# Swapping side chains on an antibody against a nuclear transport factor 2 family protein

The target is a nuclear transport factor 2 family protein from Roseobacteraceae.

Target sequence: MTATLKDVIAEKSRQFEADFAAGDVAALVEGYYTADPVVIGQGIGTFTGPDGASAYFLGAVQDMKTAQLSTTSVQHEGSSAIETGRVVLTPRAGGAGDIHLAYVVVWQNGEDGWKVHMDYFMPAAA

Starting antibody Fv, numbered sequentially along each chain: VH: EVQLVESGGGLVQPGGSLRLSCAASGFTVRDAYLHWVRQAPGKGLEWVASIKLKEGKIYYADSVKGRFTISADTSKNTAYLQMNSLRAEDTAVYYCARSFGFILHNTFWYWGQGTLVTVSS VL: DIQMTQSPSSLSASVGDRVTITCRASQSIGNELAWYQQKPGKAPKLLIYSASILKSGVPSRFSGSRSGTDFTLTISSLQPEDFATYYCQQATLSYPLTFGQGTKVEIK

This is the structural model for those sequences.
């Protein structure tokens, strides 16, 4: 194995950021999430499956220009891992200021490699 | 620069109608939640209505249901509040406000300057 | 409906004083509470969202905290420009959206 799990997560995060900035929701969801993800936003709701994740991210890329992910911790458990981290969102509209989120995600290593199966996020202080 | 500019306020008799406009710039109304919040003279803030245009969701305060209609026109990047069957207690400054469409849905990030509606004989 | 009970309705304080404004929700709203400042003749502006997070550009003398359904806005050292009325607002997905009654802060 030529890459650590941290290296894989970093590559996936950079690809997520690129897909987000390009507004390419199809690539974002297919590349980052498993085939049947659960995405939960505090004060927003629960989005299930690739269609649910796509509906959420279509809204997000229209409001936000960029997303910048940073990992805080990774706990590896066999074919699963729990990552905690932060997101800095830059709005397309000026004057809004950056928005900070915290997240907890569950990674699964399946036939298509490591992908996020569960994603919980919430507003956070910078 | 994000701006919300209300217009259409004025003096109207009880039972009359008025349409308020909220012209938006620096963002697309389709991608955001828009809200109307009013403030009677010397009183506090009262939420009136919200529209989430992309999802087709609209909410009203009980005090205005059946009389007021919130809408938006994406080609003009403008939200509206149609106010019918106006009453003296509807006298207020009406503010247009914006929240994000993907997070913090009901936190009013930006506010317009307000437009005064006076309902009196 | 979620009622927001704000206190006090008004207060007078001197420049440099610590000012505390409280807001109680009639049921659990988690951290989904915002604080707004409104100066006379002006629209409100957002100070704090998610109970404790300062909006970018808000002076650090402002802070928010939560204990259960009780929320507090604190100004650590009151400045002349802080003369205003302050409102809390429950920002949940539970409609109707509701505000506290407001707290007018007057500089002595």
């Amino acid at each position: 194995m030529t890459a650590t799990l941290k290296d894989v997560i970093a590559e996936k995060s950079r690809q997520f950021e690129a897909d987000f900035a390009a507004g390419d929701v199809a690539a974002l969801v297919e590349g980052y999430y498993t085939a049947d993800p659960v995405v939960i936003g505090q004060g927003i709701g629960t989005f299930t499956g690739p269609d649910g994740a796509s509906a959420y991210f279509l809204g997000a890329v229209q409001d936000m220009k960029t997303a910048q992910l940073s990992t805080t911790s990774v706990q590896h458990e066999g074919s699963s891992a729990i990552e905690t981290g932060r997101v800095v969102l830059t709005p397309r509209a000026g004057g809004a200021g950056d928005i900070h989120l915290a997240y907890v995600v569950v990674w699964q290593n399946g036939e298509d490699g490591w992908k996020v199966h569960m994603d919980y996020f919430m507003p956070a202080a910078a | 620069e994000v701006q919300l500019v209300e217009s259409g306020g004025g003096l109207v008799q009880p039972g009359g109608s008025l349409r308020l406009s909220c012209a938006a710039s620096g963002f697309t109304v389709r991608d955001a939640y828009l809200h109307w919040v009013r403030q009677a003279p010397g009183k506090g803030l009262e939420w009136v209505a919200s529209i989430k245009l992309k999802e087709g969701k609209i909410y009203y305060a009980d005090s205005v249901k059946g009389r007021f209609t919130i809408s938006a026109d994406t080609s003009k990047n403008t939200a509206y509040l149609q106010m019918n069957s106006l009453r003296a207690e509807d006298t207020a400054v009406y503010y247009c406000a914006r929240s994000f469409g993907f997070i913090l849905h009901n936190t009013f990030w930006y506010w317009g300057q307000g437009t005064l509606v006076t309902v009196s004989s | 409906d979620i009622q927001m009970t704000q206190s006090p309705s008004s207060l007078s304080a001197s420049v440099g004083d610590r000012v505390t404004i409280t807001c109680r929700a009639s049921q659990s709203i988690g951290n989904e509470l915002a604080w707004y400042q409104q100066k006379p003749g002006k629209a409100p502006k957002l100070l704090i969202y998610s109970a404790s997070i300062l909006k970018s550009g808000v002076p650090s003398r402002f802070s928010g905290s939560r204990s259960g359904t009780d929320f507090t806005l604190t100004i650590s050292s009151l400045q002349p420009e802080d003369f205003a009325t302050y409102y809390c607002q429950q920002a949940t997905l539970s409609y109707p959206l509701t505000f506290g009654q407001g707290t007018k802060v007057e500089i002595k």

Every structure and outcome here is computed rather than measured.

## VH L104Q + VL L93I

What happens when a leucine changes in both CDR-H3 and CDR-L3? The variant ranks far lower. VH L104 originally packs against target P123, and VL L93 against target G43 and I44. Glutamine may suit the nonpolar proline poorly, but with no reliable binding position predicted, neither swap can be singled out.

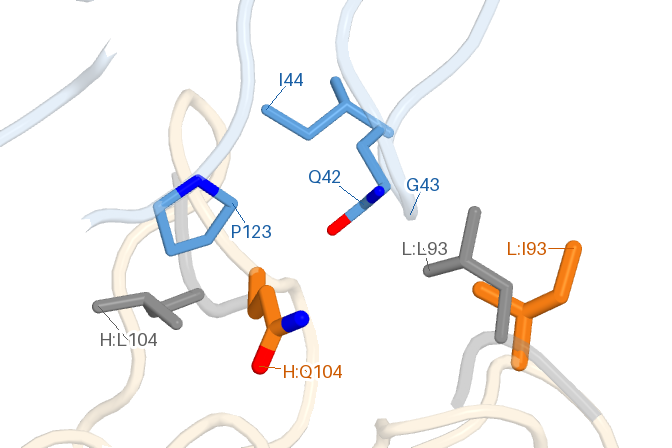
VH L104Q + VL L93I near target G43, I44 and P123, with old side chains gray, new ones orange and target residues blue. Only one of the repeated predictions is pictured each time, with dashes for its possible hydrogen bonds; a bond that most other predictions lack is treated as absent in the text.

## VH D31K + Y110K

How do two lysines fare? The modelled interface deteriorates sharply, and the antibody's placement becomes uncertain. The swaps put positive charge where D31, in CDR-H1, meets target Q62 and where the ring of Y110, in CDR-H3, covers target A96. Either could be responsible.

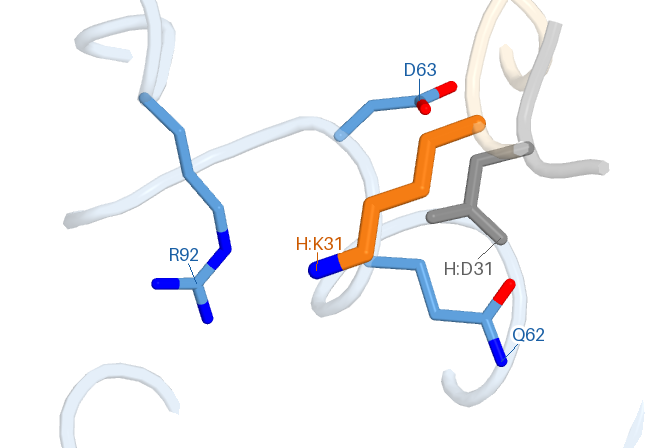
VH D31K beside target Q62, D63 and R92.

## VH K54S + L104F

What about a smaller residue in CDR-H2 and an aromatic one in CDR-H3? The pair is predicted to be neutral. Serine gives up K54's faint touch on target L58 and G59, while F104 keeps the contact with target P123.

Elsewhere, gains and losses seem to cancel. VH F102 reaches target G59, VL S50 meets P123, and VL K55 hydrogen-bonds to the target's G95 backbone. However, VH I103 loses target F121 and P123, and VH H105 loses I44. The starting design stays.

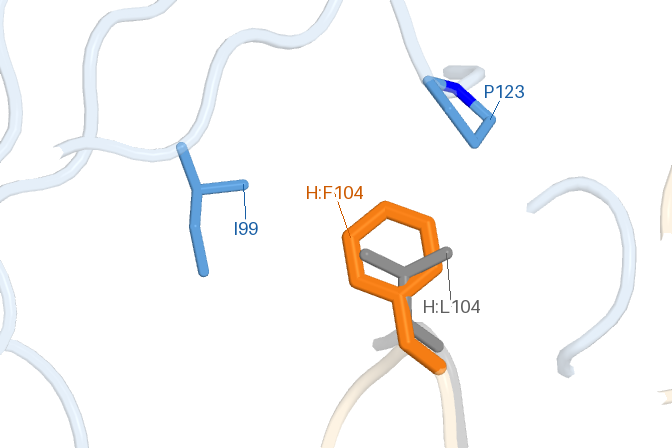
VH L104F beside target I99 and P123.

## VH Y110S + VL E32V

Can serine and valine replace a ring and an acid? This variant underperforms badly in silico, with no dependable model of the complex. Serine plausibly covers target A96 less well than tyrosine. VL E32, in CDR-L1, only grazes target G43, though its replacement could matter too.

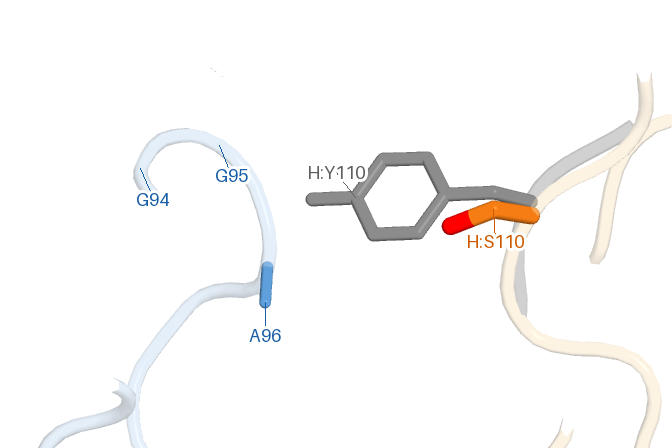
VH Y110S, overlaid on the starting design's pose, near target G94, G95 and A96.

## VH I103D + Y110F

What if CDR-H3 gains an acid and loses a hydroxyl? The prediction is strongly deleterious, and no clear binding position emerges. I103 sits among target I44, L101, F121 and P123, all hydrophobic. Burying a charge there is a likelier culprit than trimming the tyrosine beside target A96.

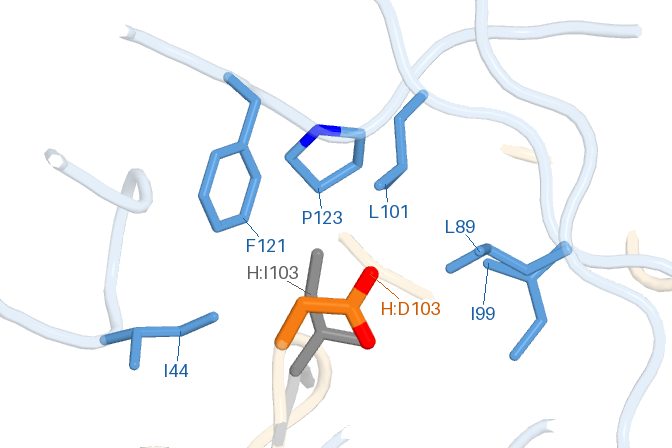
VH I103D among target I44, L101, F121 and P123.

## VH G101Q

What does adding a side chain at this CDR-H3 glycine do? The modelled interface improves. Glycine hardly reaches target D63, whereas glutamine packs against target G59, hydrogen-bonds to Q62 and uses its backbone to bond with D63. A long, polar side chain appears to suit this helix, even though VH L104's contact with target P123 fades. This becomes the best design so far.

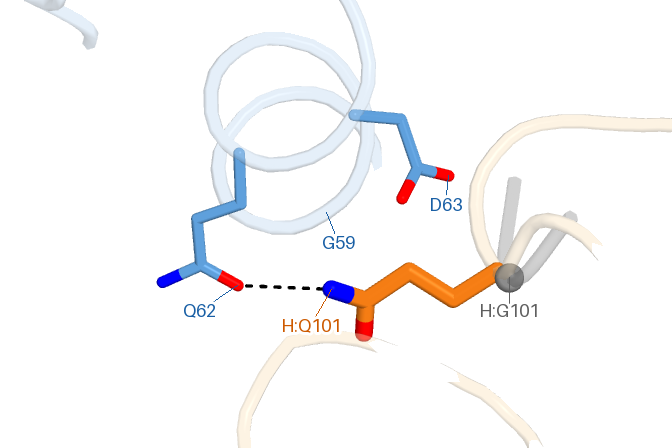
VH G101Q beside target G59, Q62 and D63.

## VH D31Y + VL I53N

How does the new design take a tyrosine in CDR-H1 and an asparagine in CDR-L2? It ranks much lower, and its docking is unresolved. VL I53 normally lies along target P123, A124 and A125, a nonpolar stretch that may disfavor an amide. Tyrosine might also crowd target Q62.

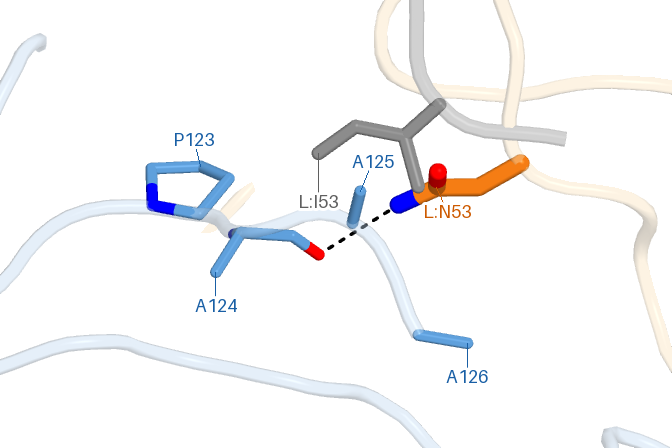
VL I53N beside target P123, A124 and A125.

## VL Y49R + S50T

Can framework Y49 and its CDR-L2 neighbor change together? The swaps are predicted to be highly deleterious, leaving no trustworthy placement. Y49 only brushes target I99 and H100, and S50 brushes P123, so these contacts do not explain the size of the drop.

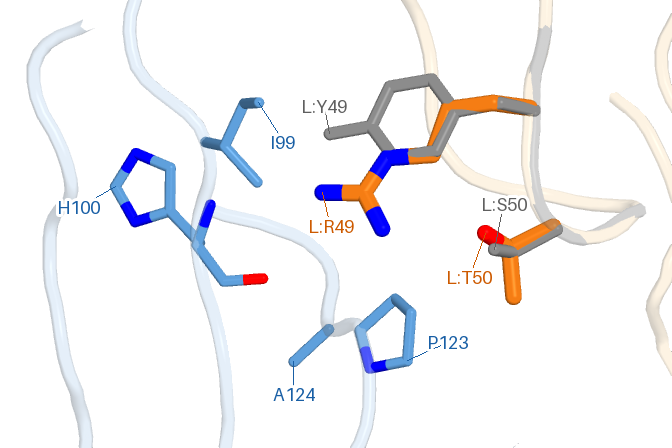
VL Y49R + S50T, overlaid on the earlier design's pose, near target I99, H100, P123 and A124.

## VH L104Y + VL I53D

What about a tyrosine and an acid around target P123? The variant falls far down the ranking, without a settled binding position. VH L104 has little contact to lose, but VL I53 again gives way to a polar residue beside target P123 to A125. That hints at a nonpolar preference, although both tests include a second swap.

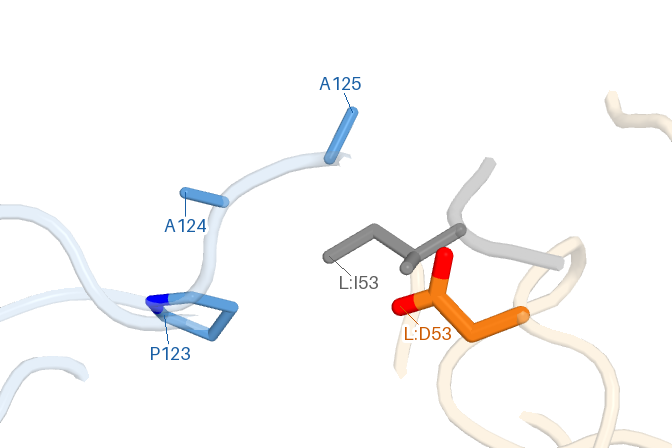
VL I53D beside target P123, A124 and A125.

## VH K54S + L104F, with Q101 present

How does this pair behave alongside VH Q101? It outperforms the best design so far in silico and is carried forward. Serine forfeits the hydrogen bond that K54 makes to target Q62 in this background, but F104 packs against target I99 and P123, where leucine only skims the proline. VL S50 again gains target P123, and VL K55 the G95 backbone. The earlier packing losses do not recur, which may explain the different outcome.

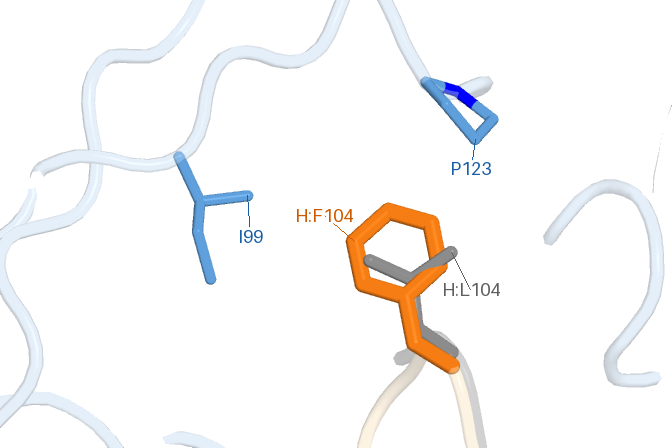
VH L104F next to target I99 and P123.

## VH Y110F + VL I53P

What follows from a phenylalanine in CDR-H3 and a proline in CDR-L2? The modelled interface deteriorates greatly. F110 packs against target A93 and A96 but lacks tyrosine's hydrogen bonds to the A93 and G94 backbone. Proline reduces VL I53's contact with target P123 to A125 to a faint touch on A124. VL K55's bond to target G95 also disappears, and some new CDR-H3 packing does not compensate.

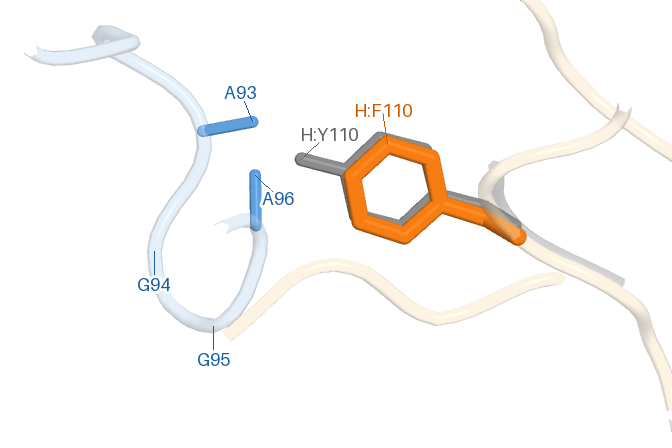
VH Y110F beside target A93, G94, G95 and A96.

## VH W109I + Y110H

Can two large CDR-H3 aromatics shrink? The variant underperforms heavily in silico, and the complex cannot be modelled reliably. W109 packs against target A96 and I99, while Y110 meets A93, G94 and A96. Smaller side chains probably leave this loop poorly covered.

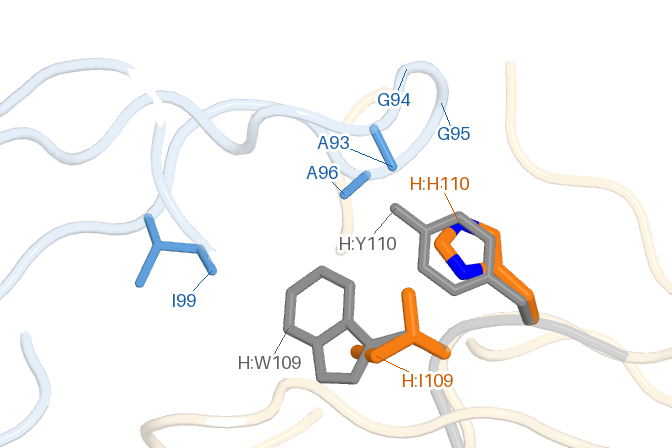
VH W109I + Y110H, overlaid on the earlier design's pose, near target A93, G94, A96 and I99.

## VH D31M + Q101W

How do hydrophobic residues fare against the target's helix? They rank far lower. M31 still touches target Q62, and W101 keeps both the G59 contact and the backbone bond to D63. The hydrogen bond to Q62 goes, but that alone may not explain so large a fall.

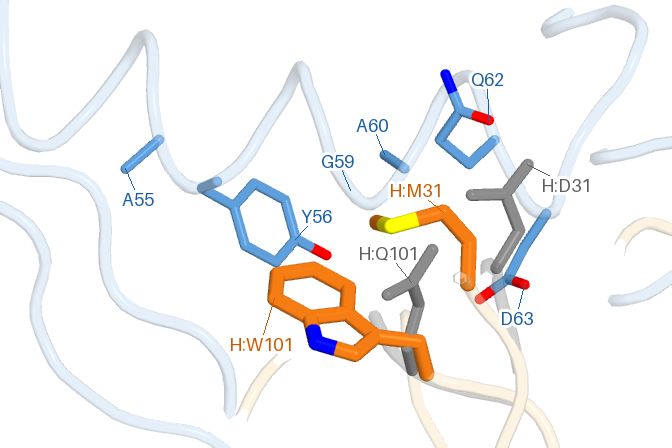
VH D31M + Q101W near target G59, Q62 and D63.

## VH F102W + H105G

What if one CDR-H3 ring grows and another is removed? The change is predicted to be deleterious. W102 keeps phenylalanine's contacts with target Y56, A60, D63, M64 and L89 and adds G59, but its hydrogen bond to D63 no longer comes from the backbone. Glycine drops H105's light touch on target I44, and VL I53 loses A125. The larger ring or a floppier loop could be at fault.

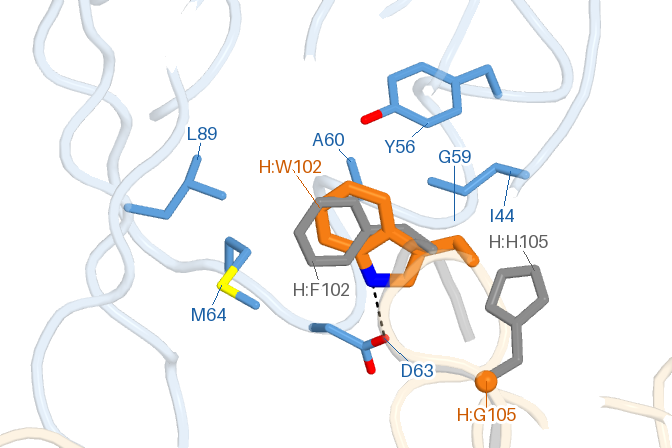
VH F102W + H105G near target I44, Y56, D63, M64 and L89.

## VH Q101T + F104L

What happens with threonine at 101 and leucine back at 104? The modelled interface deteriorates. Threonine, apparently too short, loses the hydrogen bonds to target Q62 and D63, and leucine only grazes I44 and P123. VH F102's backbone bond to target D63 vanishes, along with the VL S50 and K55 contacts that arrived with S54 and F104.

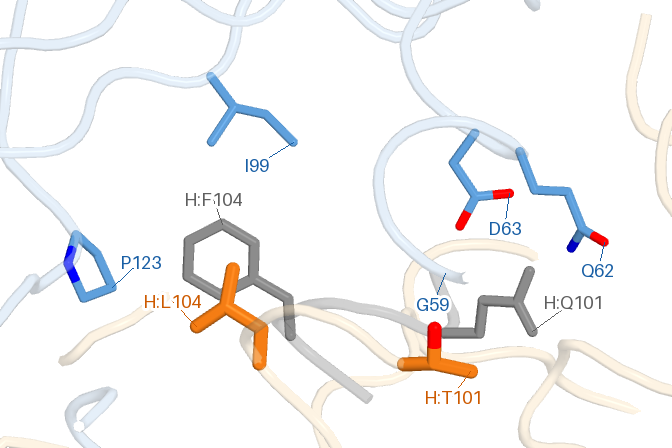
VH Q101T + F104L near target Q62, D63, I99 and P123.

## VH Q101L + Y110F

How do nonpolar replacements at these two positions compare? They rank about level, so the best design so far stays. L101 trades the hydrogen bond to target Q62 for packing on Q62 and D63, and keeps its backbone bond. F110 again replaces hydrogen bonds to the target's loop with packing. Those polar contacts therefore look dispensable here, which points to VL I53P as the likelier cause of the earlier drop with Y110F.

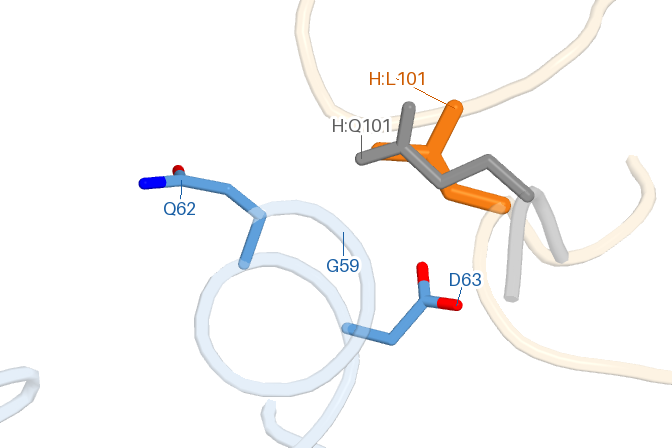
VH Q101L beside target G59, Q62 and D63.

## VH D31N + I103L

What do an amide for an acid and a leucine for an isoleucine bring? The modelled interface improves greatly, and both swaps are kept. N31 adds a hydrogen bond to target Q62. In this background I103 packs only against target I44, while leucine also reaches G41, F121 and P123, perhaps because it branches farther from the backbone. VH F102 gains target I99 and L101, plus a backbone bond to Y56. The two swaps cannot be credited separately.

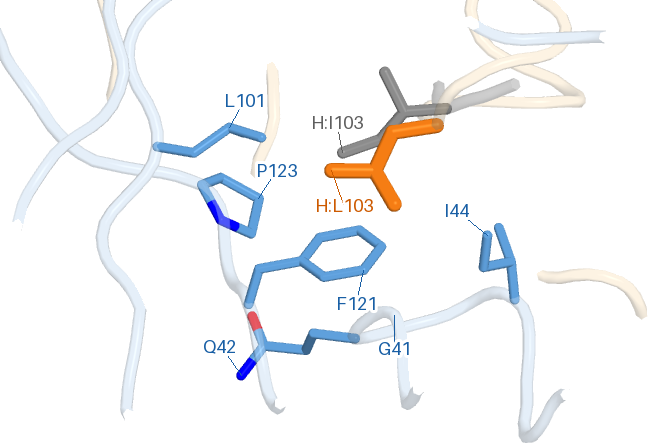
VH I103L among target G41, I44, L101, F121 and P123.

## The final design: VH D31N + K54S + G101Q + I103L + L104F

This last variant is the best overall, ranking far above the start with a confidently predicted interface.

Final sequence: VH: EVQLVESGGGLVQPGGSLRLSCAASGFTVRNAYLHWVRQAPGKGLEWVASIKLSEGKIYYADSVKGRFTISADTSKNTAYLQMNSLRAEDTAVYYCARSFQFLFHNTFWYWGQGTLVTVSS VL: DIQMTQSPSSLSASVGDRVTITCRASQSIGNELAWYQQKPGKAPKLLIYSASILKSGVPSRFSGSRSGTDFTLTISSLQPEDFATYYCQQATLSYPLTFGQGTKVEIK

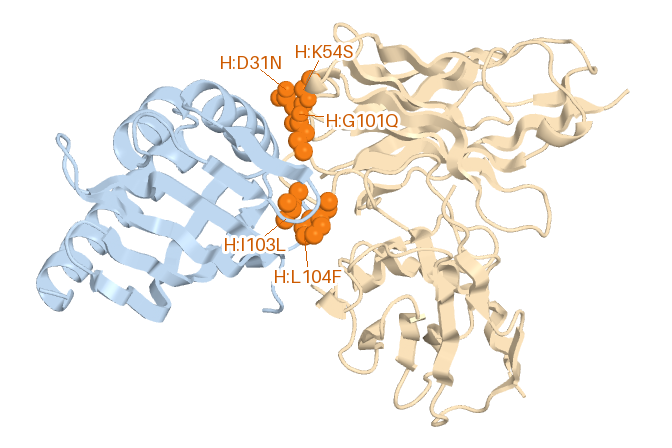
The final complex, with the target pale blue, the binder pale orange and changed side chains as orange spheres.

## What this target wants from a binder

The predictions favor a hydrophobic CDR-H3 center. VH F100 and F102 cover target M64 and I99, with F102 extending to L89 and L101. VH L103 fits among target I44, F121 and P123, and phenylalanine at VH 104 also rests on that proline.

At the target's helix, the models favor amides at VH 31 and 101 facing Q62, though leucine seems tolerable at 101. Target D63 takes backbone hydrogen bonds from VH Q101 and F102 and a salt bridge from VH R98. Large aromatics at VH 109 and 110 suit the target's A93 to A96 loop, and VL I53 suits its P123 to A125 stretch.

The predictions argue against a charge at VH 103, polar residues or proline at VL 53, and smaller or charged replacements for the aromatics at VH 109 and 110. All of those warnings come from paired swaps, so the blame on any one residue is an inference.